# Fitting a helical minibinder to ribosomal protein bL28

How do you cover an oily patch of protein when charged groups sit right beside it? That is the problem posed by bL28, a protein of the bacterial large ribosomal subunit. Our site mixes aromatic rings and a methionine with glutamates and an arginine, so a binder has to bury carbon without stranding a charge.

The target's sequence is: MARRCTITGKGPQSGNNVSHALNRTRRRFLPNIQDTSFYSETLERWVKIRVSARGMRTVEHKGGLDAFLADTAKTKLDPSLRALKAEIEKKKAETAA

We start from a 65-residue minibinder, two helices joined by a loop: SRLERFMEDEFRDQARHLLRAQEQFLREGGRSEEDIAHIMNILRKLGRITMRRFKERMAAALAAQ

Modelled complex:
């Protein structure tokens, strides 16, 4: 099973047609997906998530992990993030009550 | 206040540690220095957003008692 960015749903990179000194070594590079720590202000802790550089930019643009999850419908989220979104919503409900 | 500054500094140190760990992880994973620089630039920008939100939550909590 290929690793995928949980934010964008994109898999390993493809479609590079530019040849440089690095062309022969490109096959040895790891996929463009990383486990990255994001801070959830709602949960008050750091959460590790599989994400690409594009996914990191998306979270940045939305204003953080909690904002991204709030702005993104559950059905559009990777299954692993759905549990996180639910946990955050539950915590918000507990704090607001 | 001294308490706010202390908590801010502790959070900043935590964030810095995580950034260094992430950078090391990328190097051990075989990414080029160009890729590492690009990824770390994004994470530093996200770190500034994170610090702002941390300060906002701290201020709100102190105001609410």
């Amino acid at each position: 099973m290929a690793r995928r960015c949980t934010i964008t749903g994109k898999g390993p990179q493809s479609g590079n047609n530019v040849s440089h000194a690095l062309n022969r070594t490109r096959r040895r590079f790891l996929p463009n997906i990383q486990d990255t720590s994001f801070y959830s202000e709602t949960l008050e802790r750091w959460v590790k998530i599989r994400v690409s550089a594009r996914g990191m930019r998306t979270v940045e643009h939305k204003g953080g992990l909690d904002a991204f999850l709030a702005d993104t419908a559950k059905t559009k989220l990777d299954p692993s993030l759905r549990a996180l979104k639910a946990e955050i919503e539950k915590k918000k409900a507990e704090t607001a009550a | 206040s001294r308490l706010e500054r202390f908590m801010e500094d502790e959070f900043r140190d935590q964030a810095r540690h995580l950034l260094r760990a992430q950078e090391q992880f990328l190097r051990e994973g075989g990414r080029s220095e160009e890729d590492i620089a690009h990824i770390m630039n994004i994470l530093r920008k996200l770190g500034r957003i994170t610090m702002r939100r941390f300060k906002e939550r701290m201020a709100a909590a102190l105001a609410a008692q």

Whether a change strengthens or weakens binding is a computed prediction, as are the structures, and no measurement has confirmed either. Each round makes one change to the baseline, our best design so far.

## The aromatic strands and the neighboring helix

Round one changes binder phenylalanine 11 to isoleucine, in the first helix, and predicted affinity falls. The phenylalanine rests against the target's Tyr39 and Trp46. The variant cannot be placed reliably, so the cause stays open, and we keep Phe11.

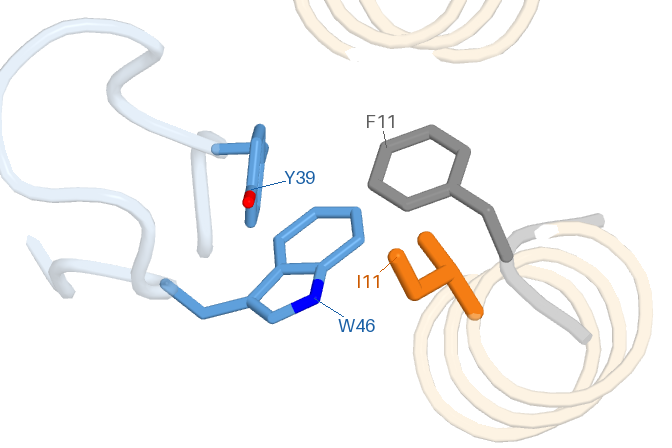
Phenylalanine 11 to isoleucine, with the old side chain gray, the new one orange, and target Tyr39 and Trp46 blue. Here and below, any dashes link polar atoms that lie close in one sampled model; the discussion ignores those that don't recur across predictions.

Along the same helix, we change leucine 18 to histidine. Predicted affinity rises. Leucine touches only the target's Trp46, while histidine also reaches its Ser37 and forms a hydrogen bond there. A ring with polar nitrogens plausibly suits both neighbors. His18 enters the baseline.

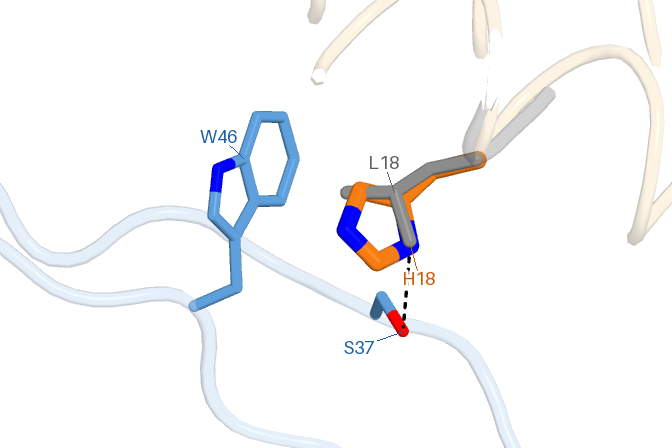
Leucine 18 to histidine, beside target Ser37 and Trp46.

In the binder's second helix, changing arginine 53 to aspartate makes predicted affinity fall sharply. The arginine donates a hydrogen bond to the backbone of target Gly63. Aspartate cannot do that and might repel the target's Glu41, though without a trustworthy model of the variant this is conjecture. Arg53 stays.

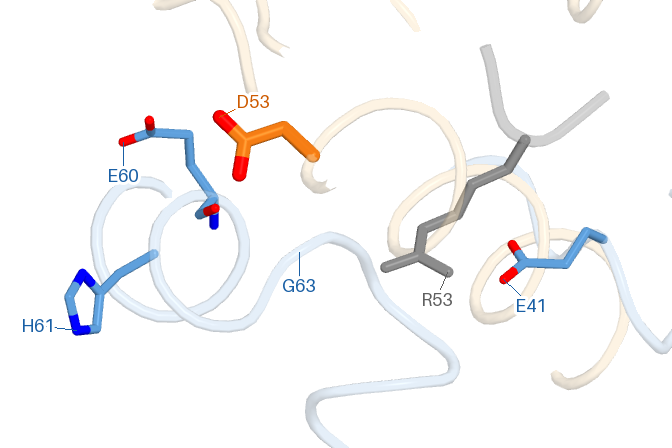
Arginine 53 to aspartate, overlaid on the earlier design's pose, with target Glu41, Glu60, His61 and Gly63.

Next comes leucine 46 to isoleucine, midway along that helix, and predicted affinity rises. Both side chains nestle against the target's Phe38, Val59 and Glu60, but isoleucine also meets Met56. Moving the branch point seems to fit the same atoms more snugly into this largely oily spot. We carry Ile46 forward.

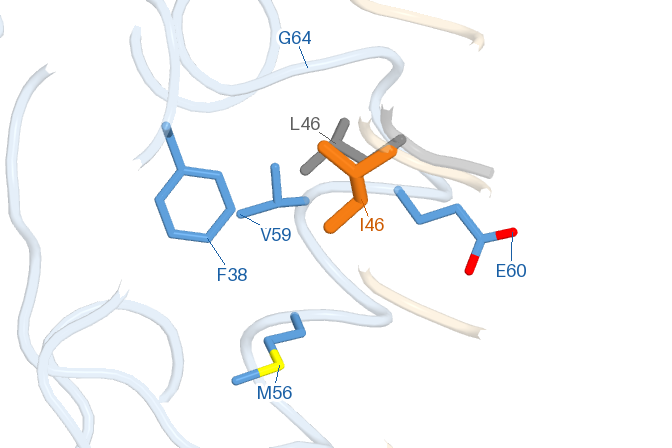
Leucine 46 to isoleucine, among target Phe38, Met56, Val59, Glu60 and Gly64.

Back on the first helix, we take histidine 18 to threonine. Predicted affinity falls a long way. Threonine still touches target Trp46 but loses Ser37, hydrogen bond included, and binder Arg31 parts from target Asn32. Shorter reach may be responsible, and we retain histidine.

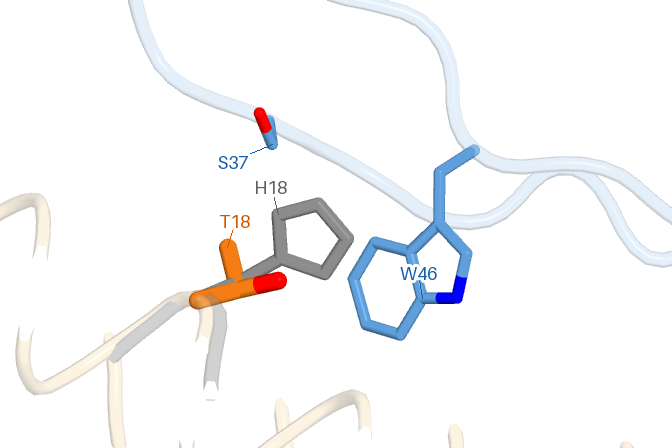
Histidine 18 to threonine, with target Ser37 and Trp46.

With isoleucine 42 to tryptophan, in the second helix, predicted affinity falls steeply. Isoleucine lies against the target's Met56 and Arg57, and tryptophan extends that footprint to Glu60. Touching more need not mean fitting better: the large ring may crowd the target's helix. Ile42 remains.

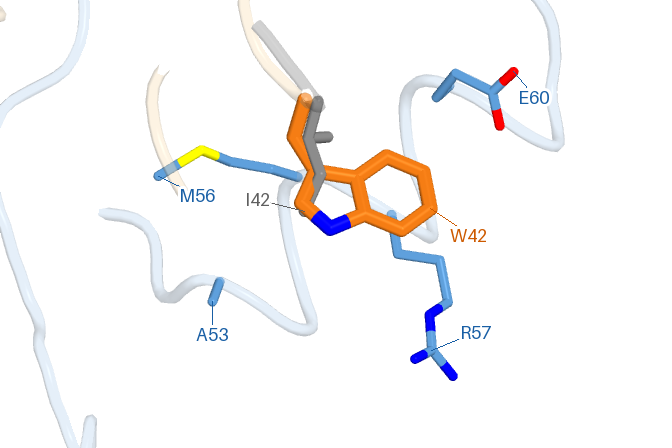
Isoleucine 42 to tryptophan, facing target Ala53, Met56, Arg57 and Glu60.

Now we change alanine 15 to isoleucine, in the first helix, and predicted affinity rises. Either residue contacts target Trp46, but isoleucine presumably covers more of the ring. The gain comes even though binder Arg31 and Phe54 lose touch with target Asn32 and Tyr39, respectively. Ile15 joins His18 and Ile46 in the baseline.

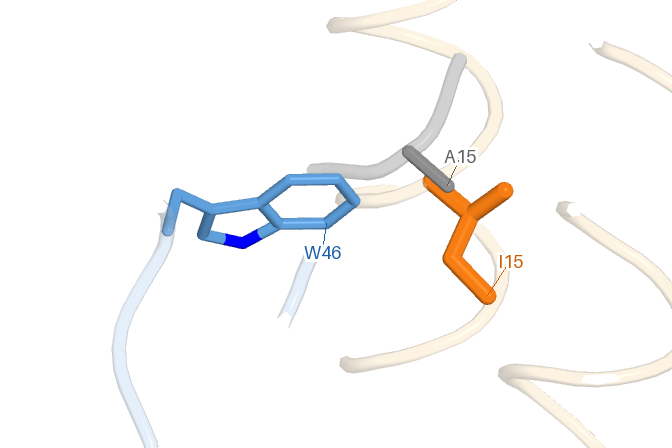
Alanine 15 to isoleucine, next to target Trp46.

Round eight takes binder isoleucine 42 to tyrosine. Predicted affinity falls. Tyrosine preserves the contacts with target Met56 and Arg57 and even adds a hydrogen bond to the arginine. Together with the tryptophan result, this suggests that aromatic bulk fits poorly here, so isoleucine stays.

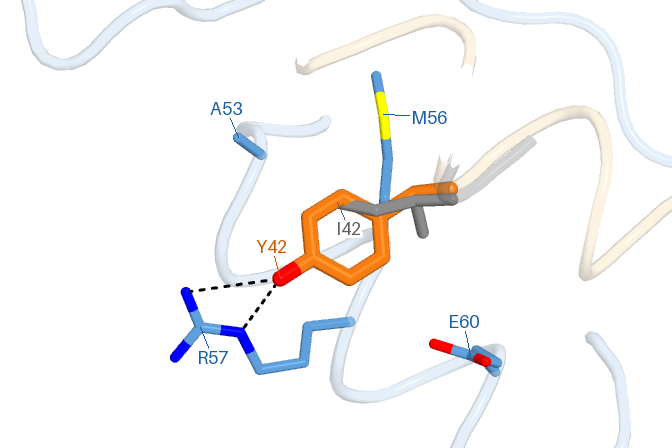
Isoleucine 42 to tyrosine, with target Ala53, Met56, Arg57 and Glu60.

## The binder's loop and first helix

In the loop, changing arginine 31 to glutamine leaves predicted affinity about level. A hydrogen bond to target Gln34 gives way to one with Asn32, apparently an even trade. The baseline keeps arginine.

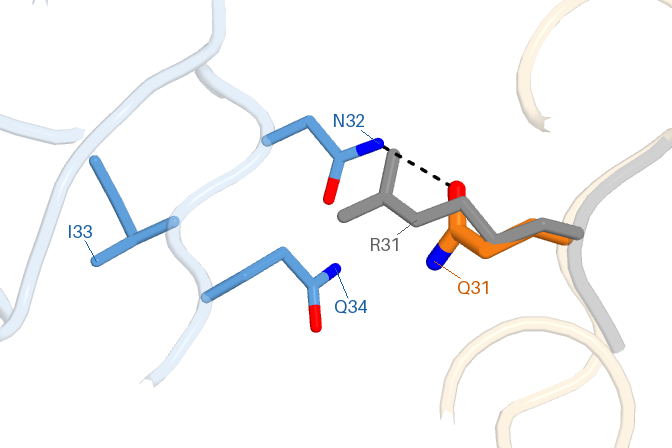
Arginine 31 to glutamine, near target Asn32, Ile33 and Gln34.

We return to binder histidine 18 to threonine, now with Ile15 present, and predicted affinity hardly moves. In this baseline histidine already lacks its bond to target Ser37, and both residues simply lean on Trp46. Threonine may therefore have less to lose than before, although binder Gln22 does slip off target Thr36. His18 stays, but notice how the same change can fare differently in different surroundings.

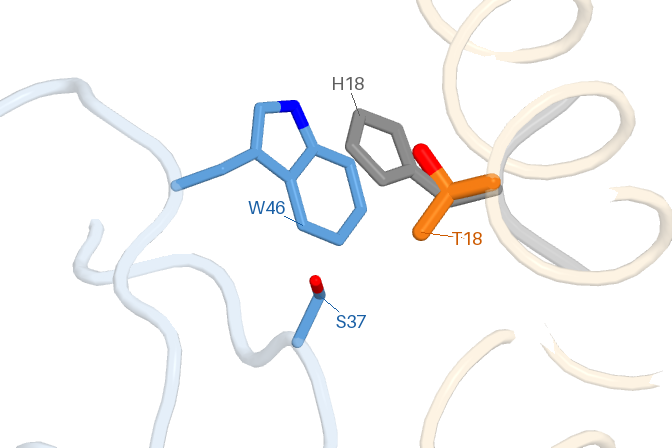
Histidine 18 to threonine, alongside target Ser37 and Trp46.

When we change binder phenylalanine 11 to valine, predicted affinity holds steady. Phenylalanine now touches only target Tyr39, as does valine. Elsewhere, binder Phe54 meets target Glu41, binder Arg57 shifts its packing from Glu41 to Thr42, and binder Arg53 nears the target's similarly charged Lys92. The ring looks dispensable in this baseline, though these contacts do not settle why isoleucine cost something earlier. We keep Phe11.

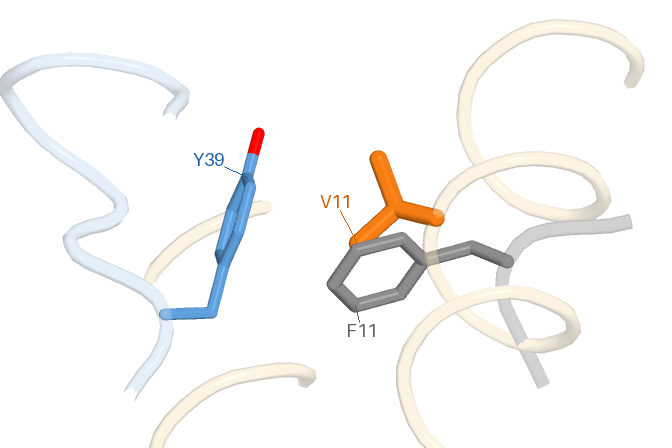
Phenylalanine 11 to valine, beside target Tyr39.

## The acidic loop and the methionine patch

On the second helix we try arginine 53 to lysine, and predicted affinity is essentially unchanged. Each lies against target Glu41 and forms a salt bridge with it. Lysine also hydrogen-bonds to the backbone of target Gly63, while binder Arg31 regains target Asn32. Set beside aspartate, this suggests that positive charge matters more than the group carrying it. Arginine remains in the baseline.

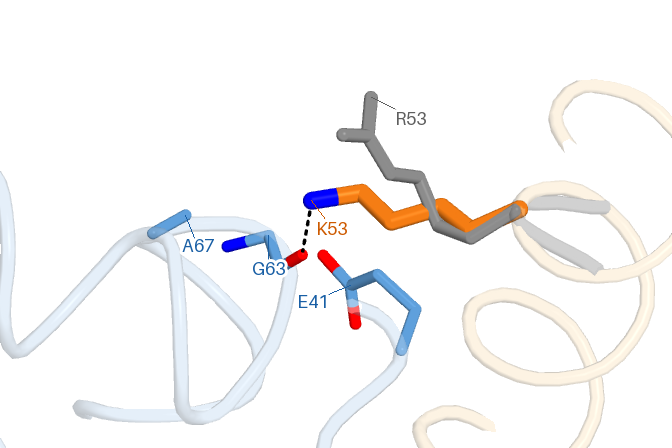
Arginine 53 to lysine, with target Glu41, Gly63 and Ala67.

Changing glutamine 22 to tyrosine, in the first helix, makes little difference to predicted affinity. Glutamine touches target Thr36; tyrosine does too, adding a hydrogen bond there and reaching Met56. Meanwhile, target Gln34 gains binder Phe25 as a neighbor but loses Leu26 and its hydrogen bond with Arg31. The gains and losses may cancel, and we stay with glutamine.

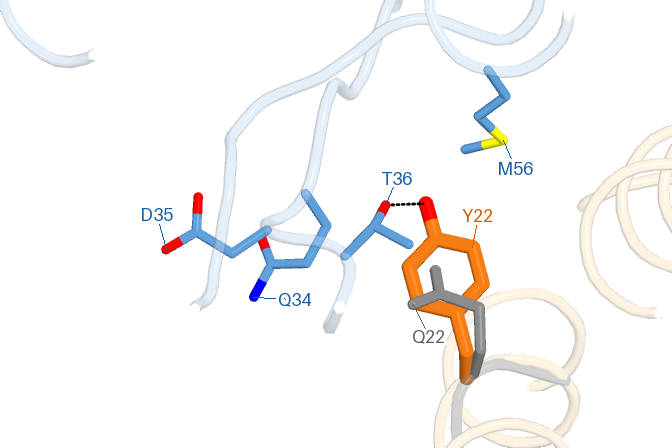
Glutamine 22 to tyrosine, with the old binder overlaid on the new pose, near target Gln34, Asp35, Thr36 and Met56.

The next round takes leucine 43 to histidine, in the second helix. Predicted affinity falls heavily. Both residues sit against target Thr36 and Met56, but binder Gln22 loses Thr36, and binder Leu26 and Arg31 let go of target Gln34. A polar ring is probably costly to bury here, and it may dislodge its neighbors. Leu43 stays.

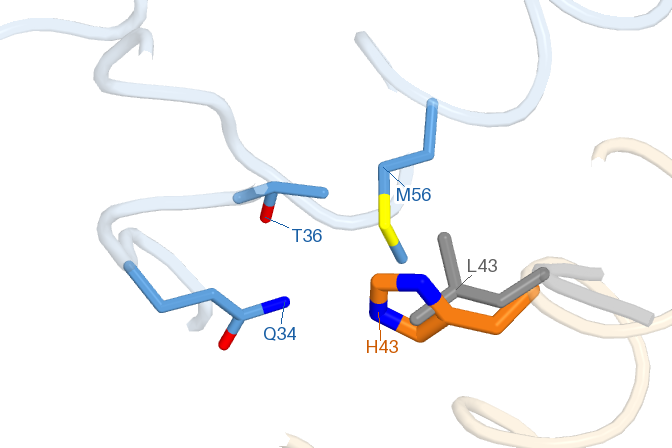
Leucine 43 to histidine, among target Gln34, Thr36 and Met56.

## The rim around the binder's turn

Early in the second helix, we change histidine 38 to valine, with no real shift in predicted affinity. Histidine only grazes target Ala53 and Arg57, and valine just brushes Arg57, while binder Ile42 picks up Ala53. So marginal a position probably contributes little, and the baseline stands.

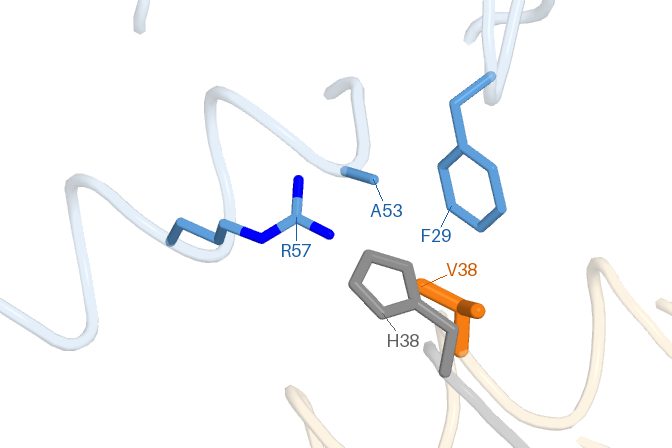
Histidine 38 to valine, near target Phe29, Ala53 and Arg57.

Next door, isoleucine 39 to threonine leaves predicted affinity much as it was. Both contact target Met56, and binder Arg31 comes to rest on target Asn32. Threonine's methyl group may supply enough nonpolar surface for this spot. We retain isoleucine.

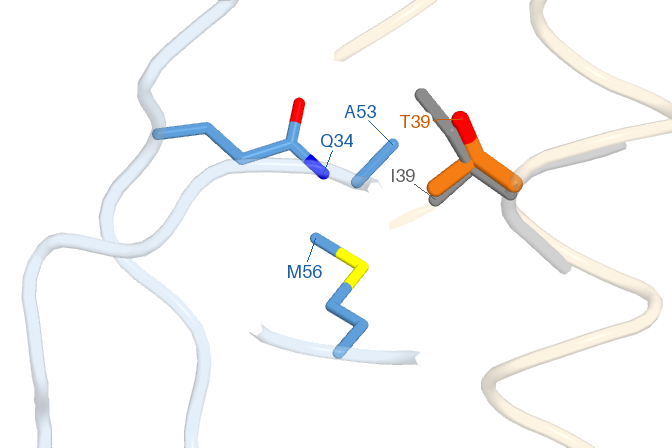
Isoleucine 39 to threonine, with target Gln34, Ala53 and Met56.

In the loop, we take arginine 31 to leucine, and predicted affinity stays roughly flat. The hydrogen bond to target Gln34 disappears, and leucine settles against target Pro31. As with glutamine, a different partner seems to compensate. Arginine keeps its place.

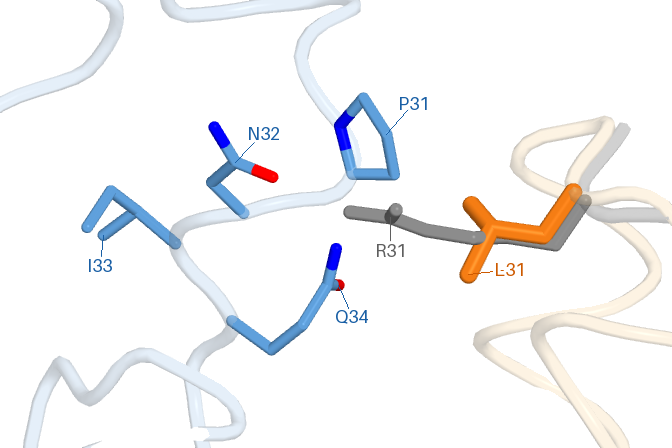
Arginine 31 to leucine, beside target Pro31, Asn32, Ile33 and Gln34.

## The whole interface

The best design in the series combines alanine 15 to isoleucine, leucine 18 to histidine and leucine 46 to isoleucine. Its predicted affinity is far above that of the start, and its interface is modelled with confidence.

Its sequence is: SRLERFMEDEFRDQIRHHLRAQEQFLREGGRSEEDIAHIMNILRKIGRITMRRFKERMAAALAAQ

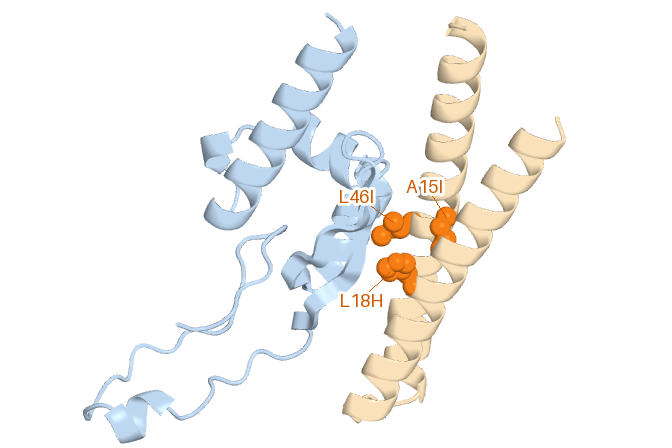
The whole final complex, with the target pale blue, the binder pale orange, and side chains that differ from the start as orange spheres.

So what does this target want? The predictions favor branched aliphatic side chains around its Met56, supplied by binder Ile42, Leu43 and Ile46, with Ile46 also reaching target Phe38 and Val59. Over the target's Trp46, they favor isoleucine at binder position 15 and histidine at 18, although threonine does about as well at 18 once Ile15 is present. Near the target's Glu41, they favor a positive side chain at binder position 53, either arginine or lysine.

Binder positions 22, 31, 38 and 39 tolerate the alternatives tried, while position 11 gives mixed results. The changes that the predictions warn against are large aromatic rings at 42, histidine at 43 and a negative charge at 53.